# Nanobody substitutions against a small cyanobacterial metal-binding protein

The target was a small metal-binding protein from Cyanobacteriota, or possibly one domain of it.

Target sequence: MSQEQQQRAKEAQEHAQESHKHGKMVEEMGQFLQQHAESSDDEQRGKLIEARGKSIQAHAKASLAHGKAAEDYGKSPQQSIESTEEHIKATEEHVKAAAEHVQATKEQLEKSKEILAKSKQHIDQLNIHPD

Its site was largely helical, with hydrophobic side chains lying beside a loop and several charged residues. The binder was a 125-residue nanobody, numbered sequentially along its chain rather than by an antibody convention.

Starting nanobody: EVQLVESGGGLVQPGGSLRLSCAASGVTDSRYGMGWFRQAPGKGREFVATHGSPRSGGRTNYADSVKGRFTISRDNAGNSVYLQMNSLRAEDTAVYYCLFLLFSSGPSDGFSFYWGQGTQVTVSS

Co-folded model of the target and the binder:
Amino acid sequence: MSQEQQQRAKEAQEHAQESHKHGKMVEEMGQFLQQHAESSDDEQRGKLIEARGKSIQAHAKASLAHGKAAEDYGKSPQQSIESTEEHIKATEEHVKAAAEHVQATKEQLEKSKEILAKSKQHIDQLNIHPD
Amino acid sequence: EVQLVESGGGLVQPGGSLRLSCAASGVTDSRYGMGWFRQAPGKGREFVATHGSPRSGGRTNYADSVKGRFTISRDNAGNSVYLQMNSLRAEDTAVYYCLFLLFSSGPSDGFSFYWGQGTQVTVSS
Repeated sequence: MSQEQQQRAKEAQEHAQESHKHGKMVEEMGQFLQQHAESSDDEQRGKLIEARGKSIQAHAKASLAHGKAAEDYGKSPQQSIESTEEHIKATEEHVKAAAEHVQATKEQLEKSKEILAKSKQHIDQLNIHPD
Repeated sequence: EVQLVESGGGLVQPGGSLRLSCAASGVTDSRYGMGWFRQAPGKGREFVATHGSPRSGGRTNYADSVKGRFTISRDNAGNSVYLQMNSLRAEDTAVYYCLFLLFSSGPSDGFSFYWGQGTQVTVSS
């Protein structure tokens, strides 16, 4: 059994844990929007963002479970094929989590980028006048 | 236009207290929520507390890990938010980020999130 196979399984698990953290933050931002929504449209957008966060977490948990299985199977030479199959499944779930995370970020970021760009322009003007 | 300035971070012993402040400028509408998230070393950014706008009744919400120890409050004008952190633990060590949720008027998208740059809180003996 190669050390590279076990190391890749551990790296997949670390990536899954990071995806889970991002999904939790997305879920909580959706809850924050819902808690302060002043219209049904904004409340519904919050529910959708929350659902994306939960989906990211579910895919990340599945990826973590498959990465753990890949590592465990990789400890036995007789289970090298099973280790490879589980690593592929971990990667597939990680890609799904990443796709959901990208979509959630895009939906939030388009509005935030517009306002951040205006804020950055204003801050840059202040920094040009430091004296 | 919206700028957030956090302050009040620092080094404190376990059991100690700190008070974080977040002041917003460039806000022309009272339709916003405020909150705090934090990011510990090696961890993701996580929810700590939120405080609603006056129109939402000023509701507060807390992460389970800080209930009973942290109190979020908002000044009368509603453009500043405070986080009183009591009974601090090593696990509270993190960069604390202020977050604003501002609602747009009209038919376009109805909200935007604004993050501050963060203030470091370190709880160490």

At the outset, the nanobody's third binding loop (CDR3) lay against the target's Met29, Phe32 and Leu33, while CDR1 and CDR2 reached the target's Glu38. All structures and changes in binding described here were computed, and none was measured.

## 1. Candidate p.Pro54Lys/p.Ser56Arg

Both substitutions fell in CDR2, where Pro54 had no stable contact and Ser56 grazed the target's His36. The candidate was predicted to bind more tightly than the starting design and became the running best. Arg56 hydrogen-bonded to the target backbone at Gln35 and Ala37, Lys54 found no lasting partner, and the binder's Thr50, Arg59 and Asn61 lost contact with Gln35. Arginine's reach may have helped, but neither substitution was tested alone.

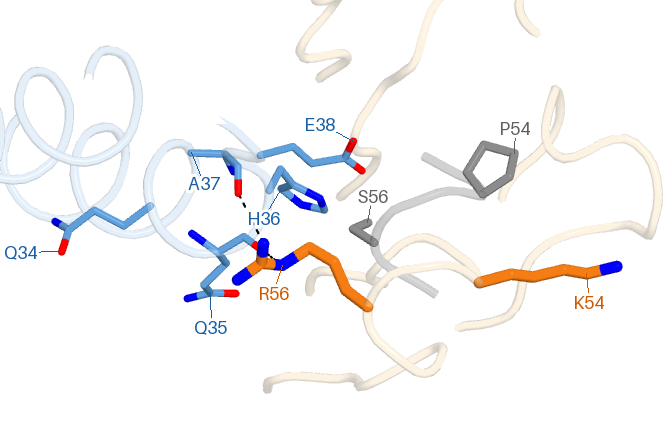
The p.Pro54Lys/p.Ser56Arg substitutions near target Gln35 to Glu38, with old side chains in gray, new ones in orange and target residues in blue. Here and below, any dashes link polar atoms that lie close in one sampled model; some don't hold up in repeat predictions, and the text doesn't count them.

## 2. Candidate p.Gly52Ile/p.Leu101Lys

Gly52 in CDR2 brushed the target's His36, and Leu101 in CDR3 packed against Phe32, Leu33 and His36. Predicted binding was far weaker than for the running best. No reliable pose emerged. A charge on the hydrophobic patch, crowding by isoleucine, or both could have been responsible.

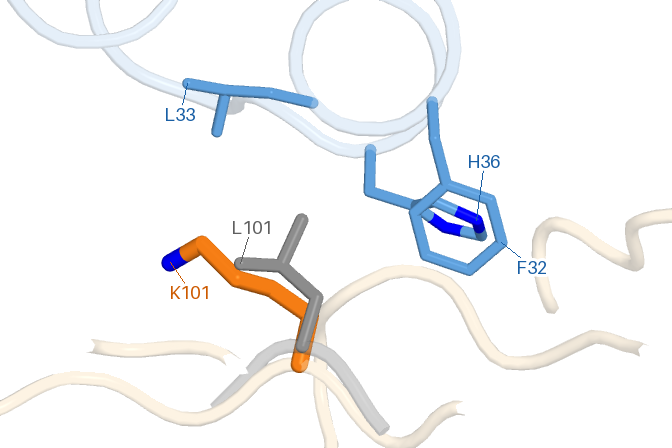
The p.Leu101Lys substitution, superposed on the earlier pose, with target Phe32, Leu33 and His36.

## 3. Candidate p.Arg55His

Arg55 in CDR2 had no persistent target contact at this stage. With histidine, the nanobody was predicted to bind more weakly. His55 did rest against the target's Glu38, but a mostly neutral ring probably complemented that acid less well than arginine.

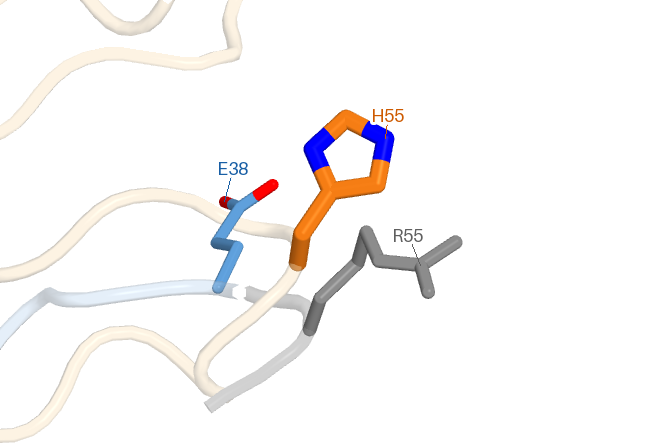
The p.Arg55His substitution beside target Glu38, with the old binder superposed on the new pose.

## 4. Candidate p.Phe103Lys

Phe103 in CDR3 lay against the target's Leu33, His36, Ala37 and Asp42. This candidate was predicted to bind much more weakly and could not be placed with confidence. Despite the nearby aspartate, a flexible, charged chain was presumably a poor replacement for the ring's packing.

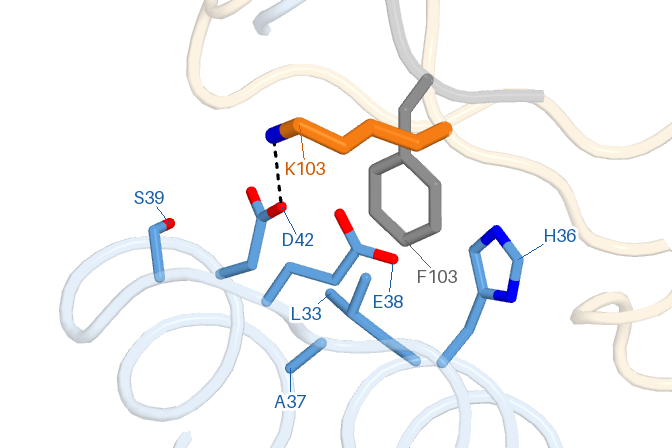
The p.Phe103Lys substitution among target Leu33, His36, Ala37 and Asp42.

## 5. Candidate p.Arg31Lys

Arg31 in CDR1 formed a salt bridge with the target's Glu38. Lysine gave weaker predicted binding than the running best. The bridge survived, so the contacts did not explain the loss, although arginine's broader charged group may have suited the carboxylate better.

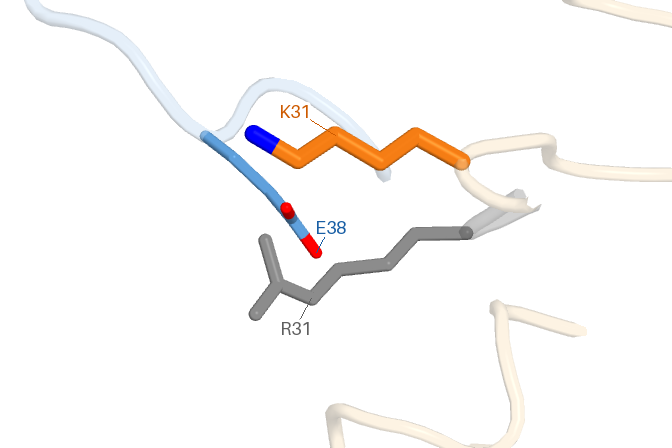
The p.Arg31Lys substitution next to target Glu38.

## 6. Candidate p.Phe111Gln

The binder's Phe111, in CDR3, packed against the target's Leu33 and Arg45. The substitution sharply weakened predicted binding. The complex had no dependable pose, possibly because a polar amide could not cover the leucine and the arginine's stem as a ring did.

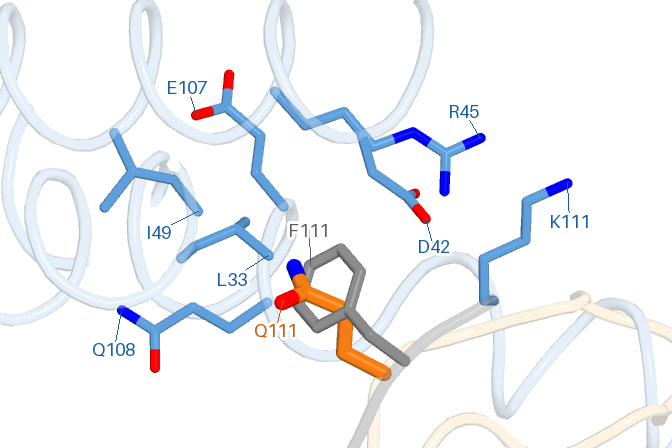
The p.Phe111Gln substitution, superposed on the earlier pose, near target Leu33 and Arg45.

## 7. Candidate p.Phe113Met

The binder's Phe113, also in CDR3, rested on the target's Met29 and Phe32. With methionine there, the design was predicted to bind far more weakly. Its placement was uncertain. Since methionine is also hydrophobic, the ring's flat, rigid shape probably mattered.

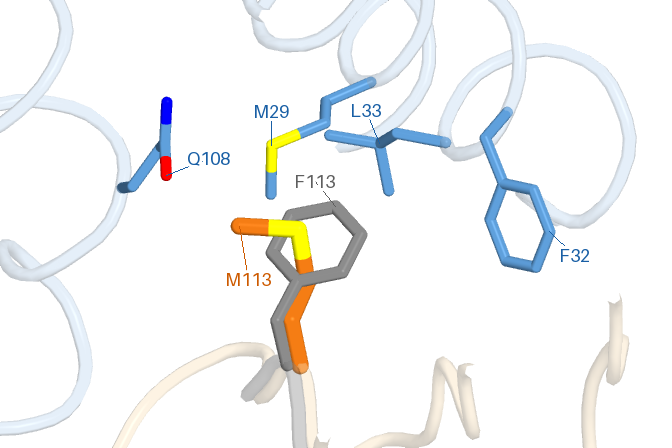
The p.Phe113Met substitution, superposed on the earlier pose, with target Met29, Phe32 and Leu33.

## 8. Candidate p.Gly33Glu/p.Phe103Trp

The binder's Gly33, in CDR1, lightly touched the target's Phe32 and His36, while Phe103 lay against Leu33, His36, Ala37 and Asp42. Together, the substitutions brought a large fall in predicted binding. No trustworthy pose was found. Glutamate may have buried a charge, or tryptophan may have been too large, but their effects could not be separated.

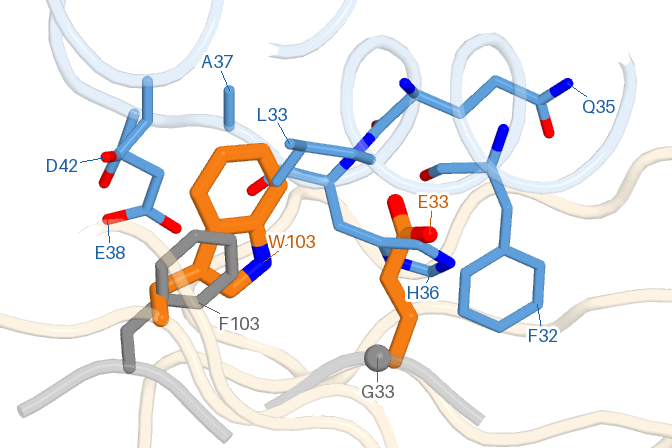
The p.Gly33Glu/p.Phe103Trp substitutions, superposed on the earlier pose, around target Phe32, Leu33 and His36.

## 9. Candidate p.Ser112Gln

The binder's Ser112, in CDR3, made only glancing contact with the target's own Ser112. The candidate was predicted to bind more tightly and replaced the running best. Gln112 had no steady partner in this model, leaving the gain unexplained.

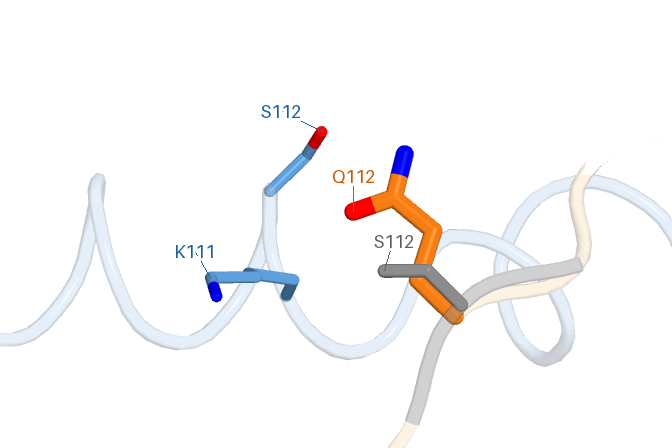
The p.Ser112Gln substitution near target Lys111 and Ser112.

## 10. Candidate p.Ser104Gly

Ser104 in CDR3 made no lasting contact with the target. Glycine tightened predicted binding and was carried forward. Gly104 grazed the target's Ile115, and the binder's Asp109 now packed against Lys118. Greater backbone freedom may have let the loop settle against that helix.

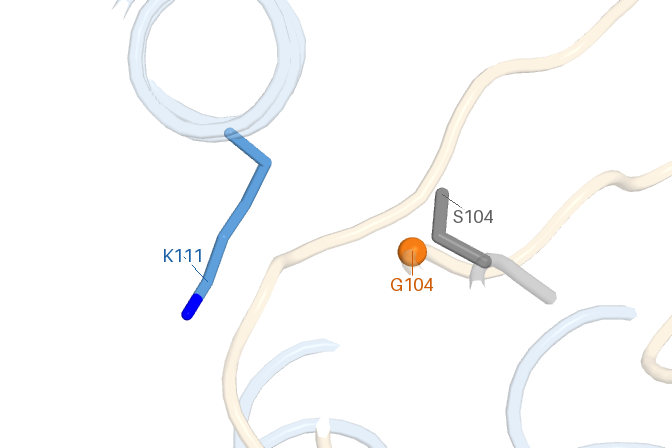
The p.Ser104Gly substitution with target Lys111.

## 11. Candidate p.Leu102Glu

Leu102 in CDR3 had no regular partner on the target. Predicted binding was essentially unchanged, and leucine was retained. Glu102 likewise made no stable contact, and the binder's Asp109 no longer packed against the target's Lys118. The position was probably exposed enough to tolerate a charge.

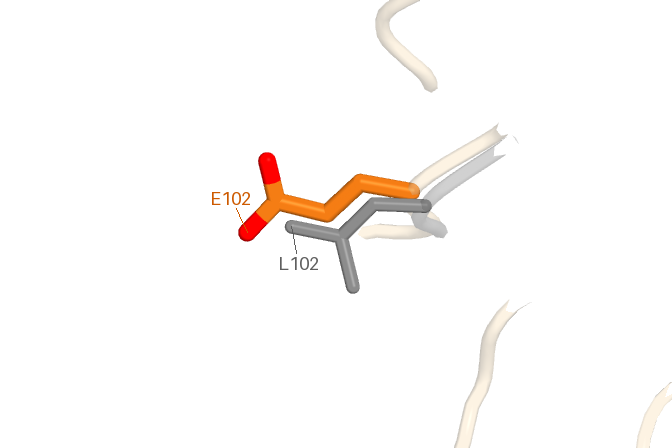
The p.Leu102Glu substitution, with no target residue close enough to be drawn.

## 12. Candidate p.Arg55Tyr

By now, the binder's Arg55 both packed against the target's Glu38 and formed a salt bridge with it. The tyrosine variant was predicted to bind much more weakly. Tyr55 kept the packing without the bridge, and the binder's Asp109 lost its packing against the target's Lys118. As with histidine, the result suggested that positive charge mattered here.

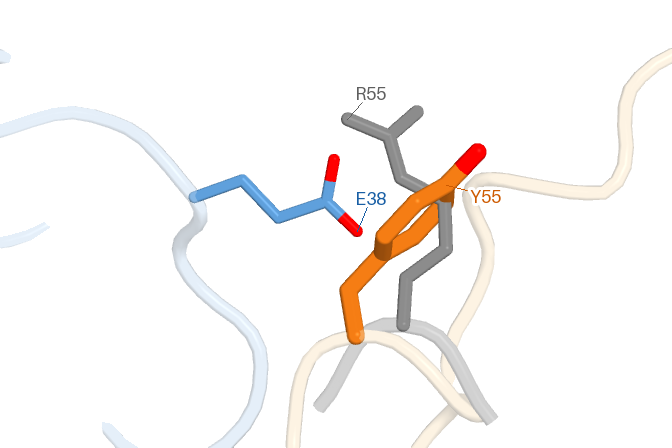
The p.Arg55Tyr substitution beside target Glu38.

## 13. Candidate p.Asp29Ser

Asp29 in CDR1 had no consistent target contact. Tighter binding was predicted, making this candidate the running best. Ser29 also lacked a partner, but the binder's Leu102 now packed against the target's Ile115. The binder's Asp109 lost a salt bridge to Lys118, and its Phe113 lost contact with Phe32. Removing an acid near the target's Glu114 may have eased repulsion, though no direct contact showed this.

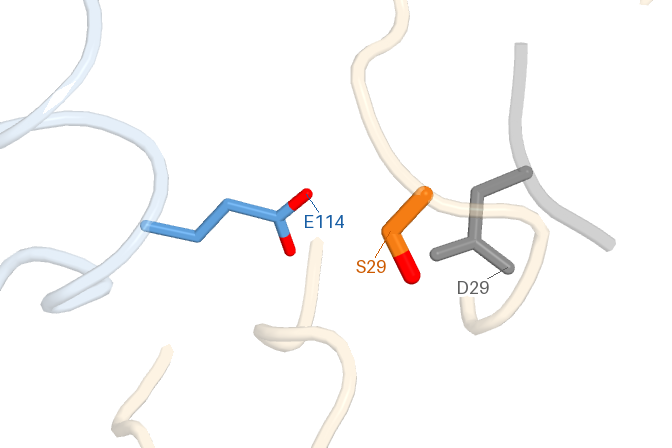
The p.Asp29Ser substitution with target Glu114.

## 14. Candidate p.Phe111Arg

The binder's Phe111 still packed against the target's Leu33 and Arg45, and shared a backbone hydrogen bond with the target's Lys111. Arginine left predicted binding far weaker. As with glutamine, no credible pose resulted, pointing to the lost hydrophobic ring as the common cause. Repulsion from Arg45 may have added to it.

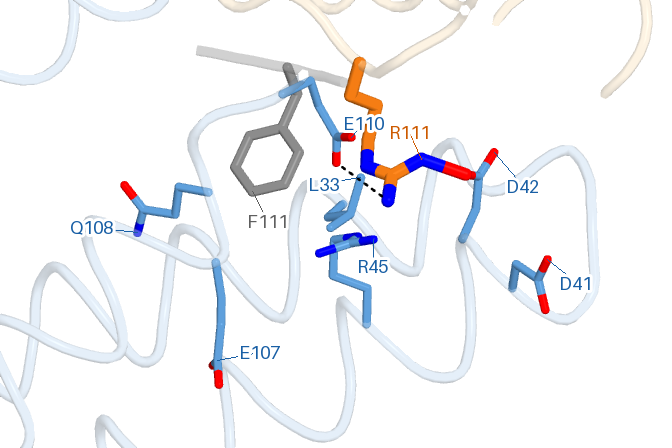
The p.Phe111Arg substitution among target Leu33, Asp42 and Arg45.

## 15. Candidate p.Arg56Ser/p.Pro107Ser

Arg56 in CDR2 hydrogen-bonded to the target backbone at Gln35 and Ala37 and leaned on Glu38, while the backbone of Pro107 in CDR3 bonded to Ser39. The pair was predicted to bind far more weakly than the running best. Ser56 only skimmed Gln35, and Ser107 had no stable partner. The binder's Asp109 approached the like-charged target Asp41, Leu102 left Ile115, and Phe113 regained Phe32. Lost hydrogen bonds and a looser CDR3 were both plausible causes, and neither was isolated.

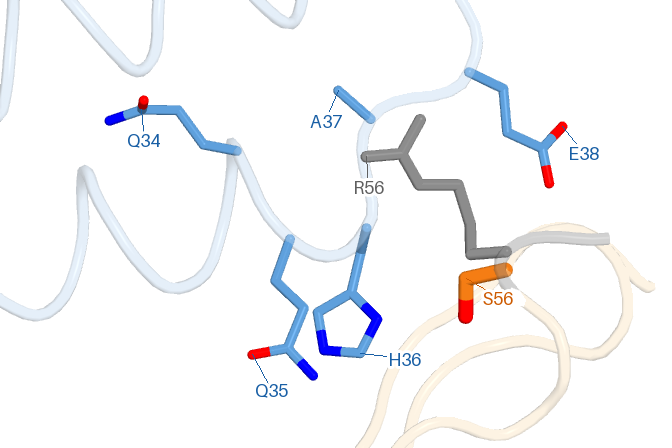
The p.Arg56Ser substitution alongside target Gln35, Ala37 and Glu38.

## 16. Candidate p.Gly35Ser

The binder's Gly35, in CDR1, just reached the target's Phe32. A large loss of binding was predicted for serine. Ser35 packed against Phe32, which regained the binder's Phe113 but lost its framework residues Phe37 and Phe47. The binder's Ser53 gained a hydrogen bond to Glu38, and Leu102 left Ile115. Even this small side chain apparently took up room that Phe32 needed.

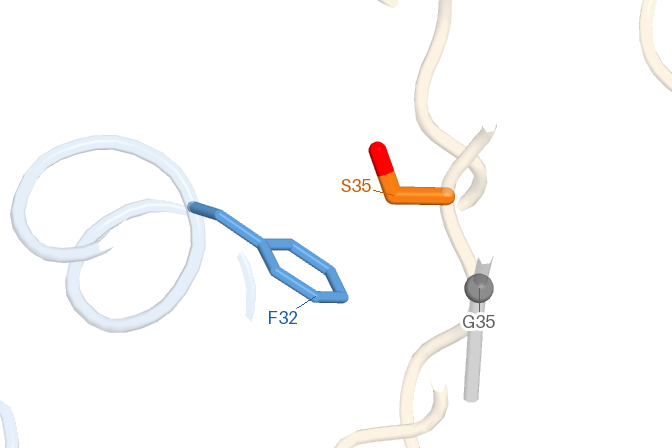
The p.Gly35Ser substitution next to target Phe32.

## The resulting design

The best design overall was candidate 13, carrying p.Asp29Ser/p.Pro54Lys/p.Ser56Arg/p.Ser104Gly/p.Ser112Gln. It was predicted to bind far more tightly than the starting nanobody, with a confidently modelled interface.

Final nanobody: EVQLVESGGGLVQPGGSLRLSCAASGVTSSRYGMGWFRQAPGKGREFVATHGSKRRGGRTNYADSVKGRFTISRDNAGNSVYLQMNSLRAEDTAVYYCLFLLFGSGPSDGFQFYWGQGTQVTVSS

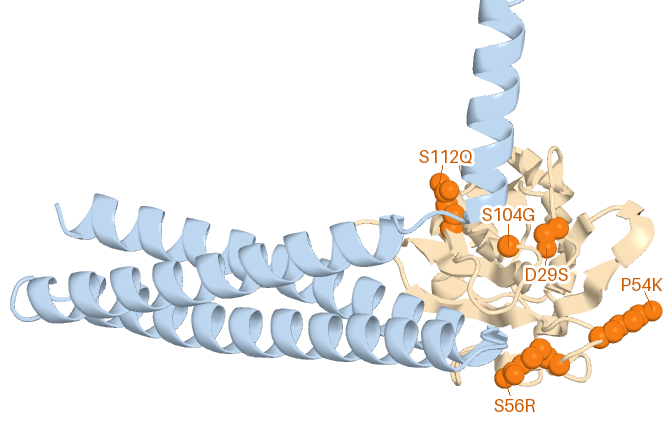
The final complex, with the target in pale blue, the binder in pale orange and side chains differing from the start as orange spheres.

## What the target wanted from a binder

The predictions favored hydrophobic cover for the target's Met29, Phe32 and Leu33, notably from phenylalanines at binder positions 103, 111 and 113. The binder's Leu101, changed only in a pair, also lay on this patch, as did the untested Phe37, Phe47, Leu99 and Trp115. Glycine at binder position 35 appeared to leave room for Phe32.

Around the target's Glu38, the models preferred arginine at binder positions 31 and 55. Arg56 bonded to the neighboring target backbone, although it was only ever changed alongside another residue. At the binder's periphery, Ser29, Gly104 and Gln112 each improved predicted binding for less certain reasons, with Gln112 hydrogen-bonding to the target's Lys111 in the final model.

The predictions argued against polar or charged replacements for the core phenylalanines, methionine at binder position 113, crowding of the target's Phe32, and giving up the arginines beside Glu38.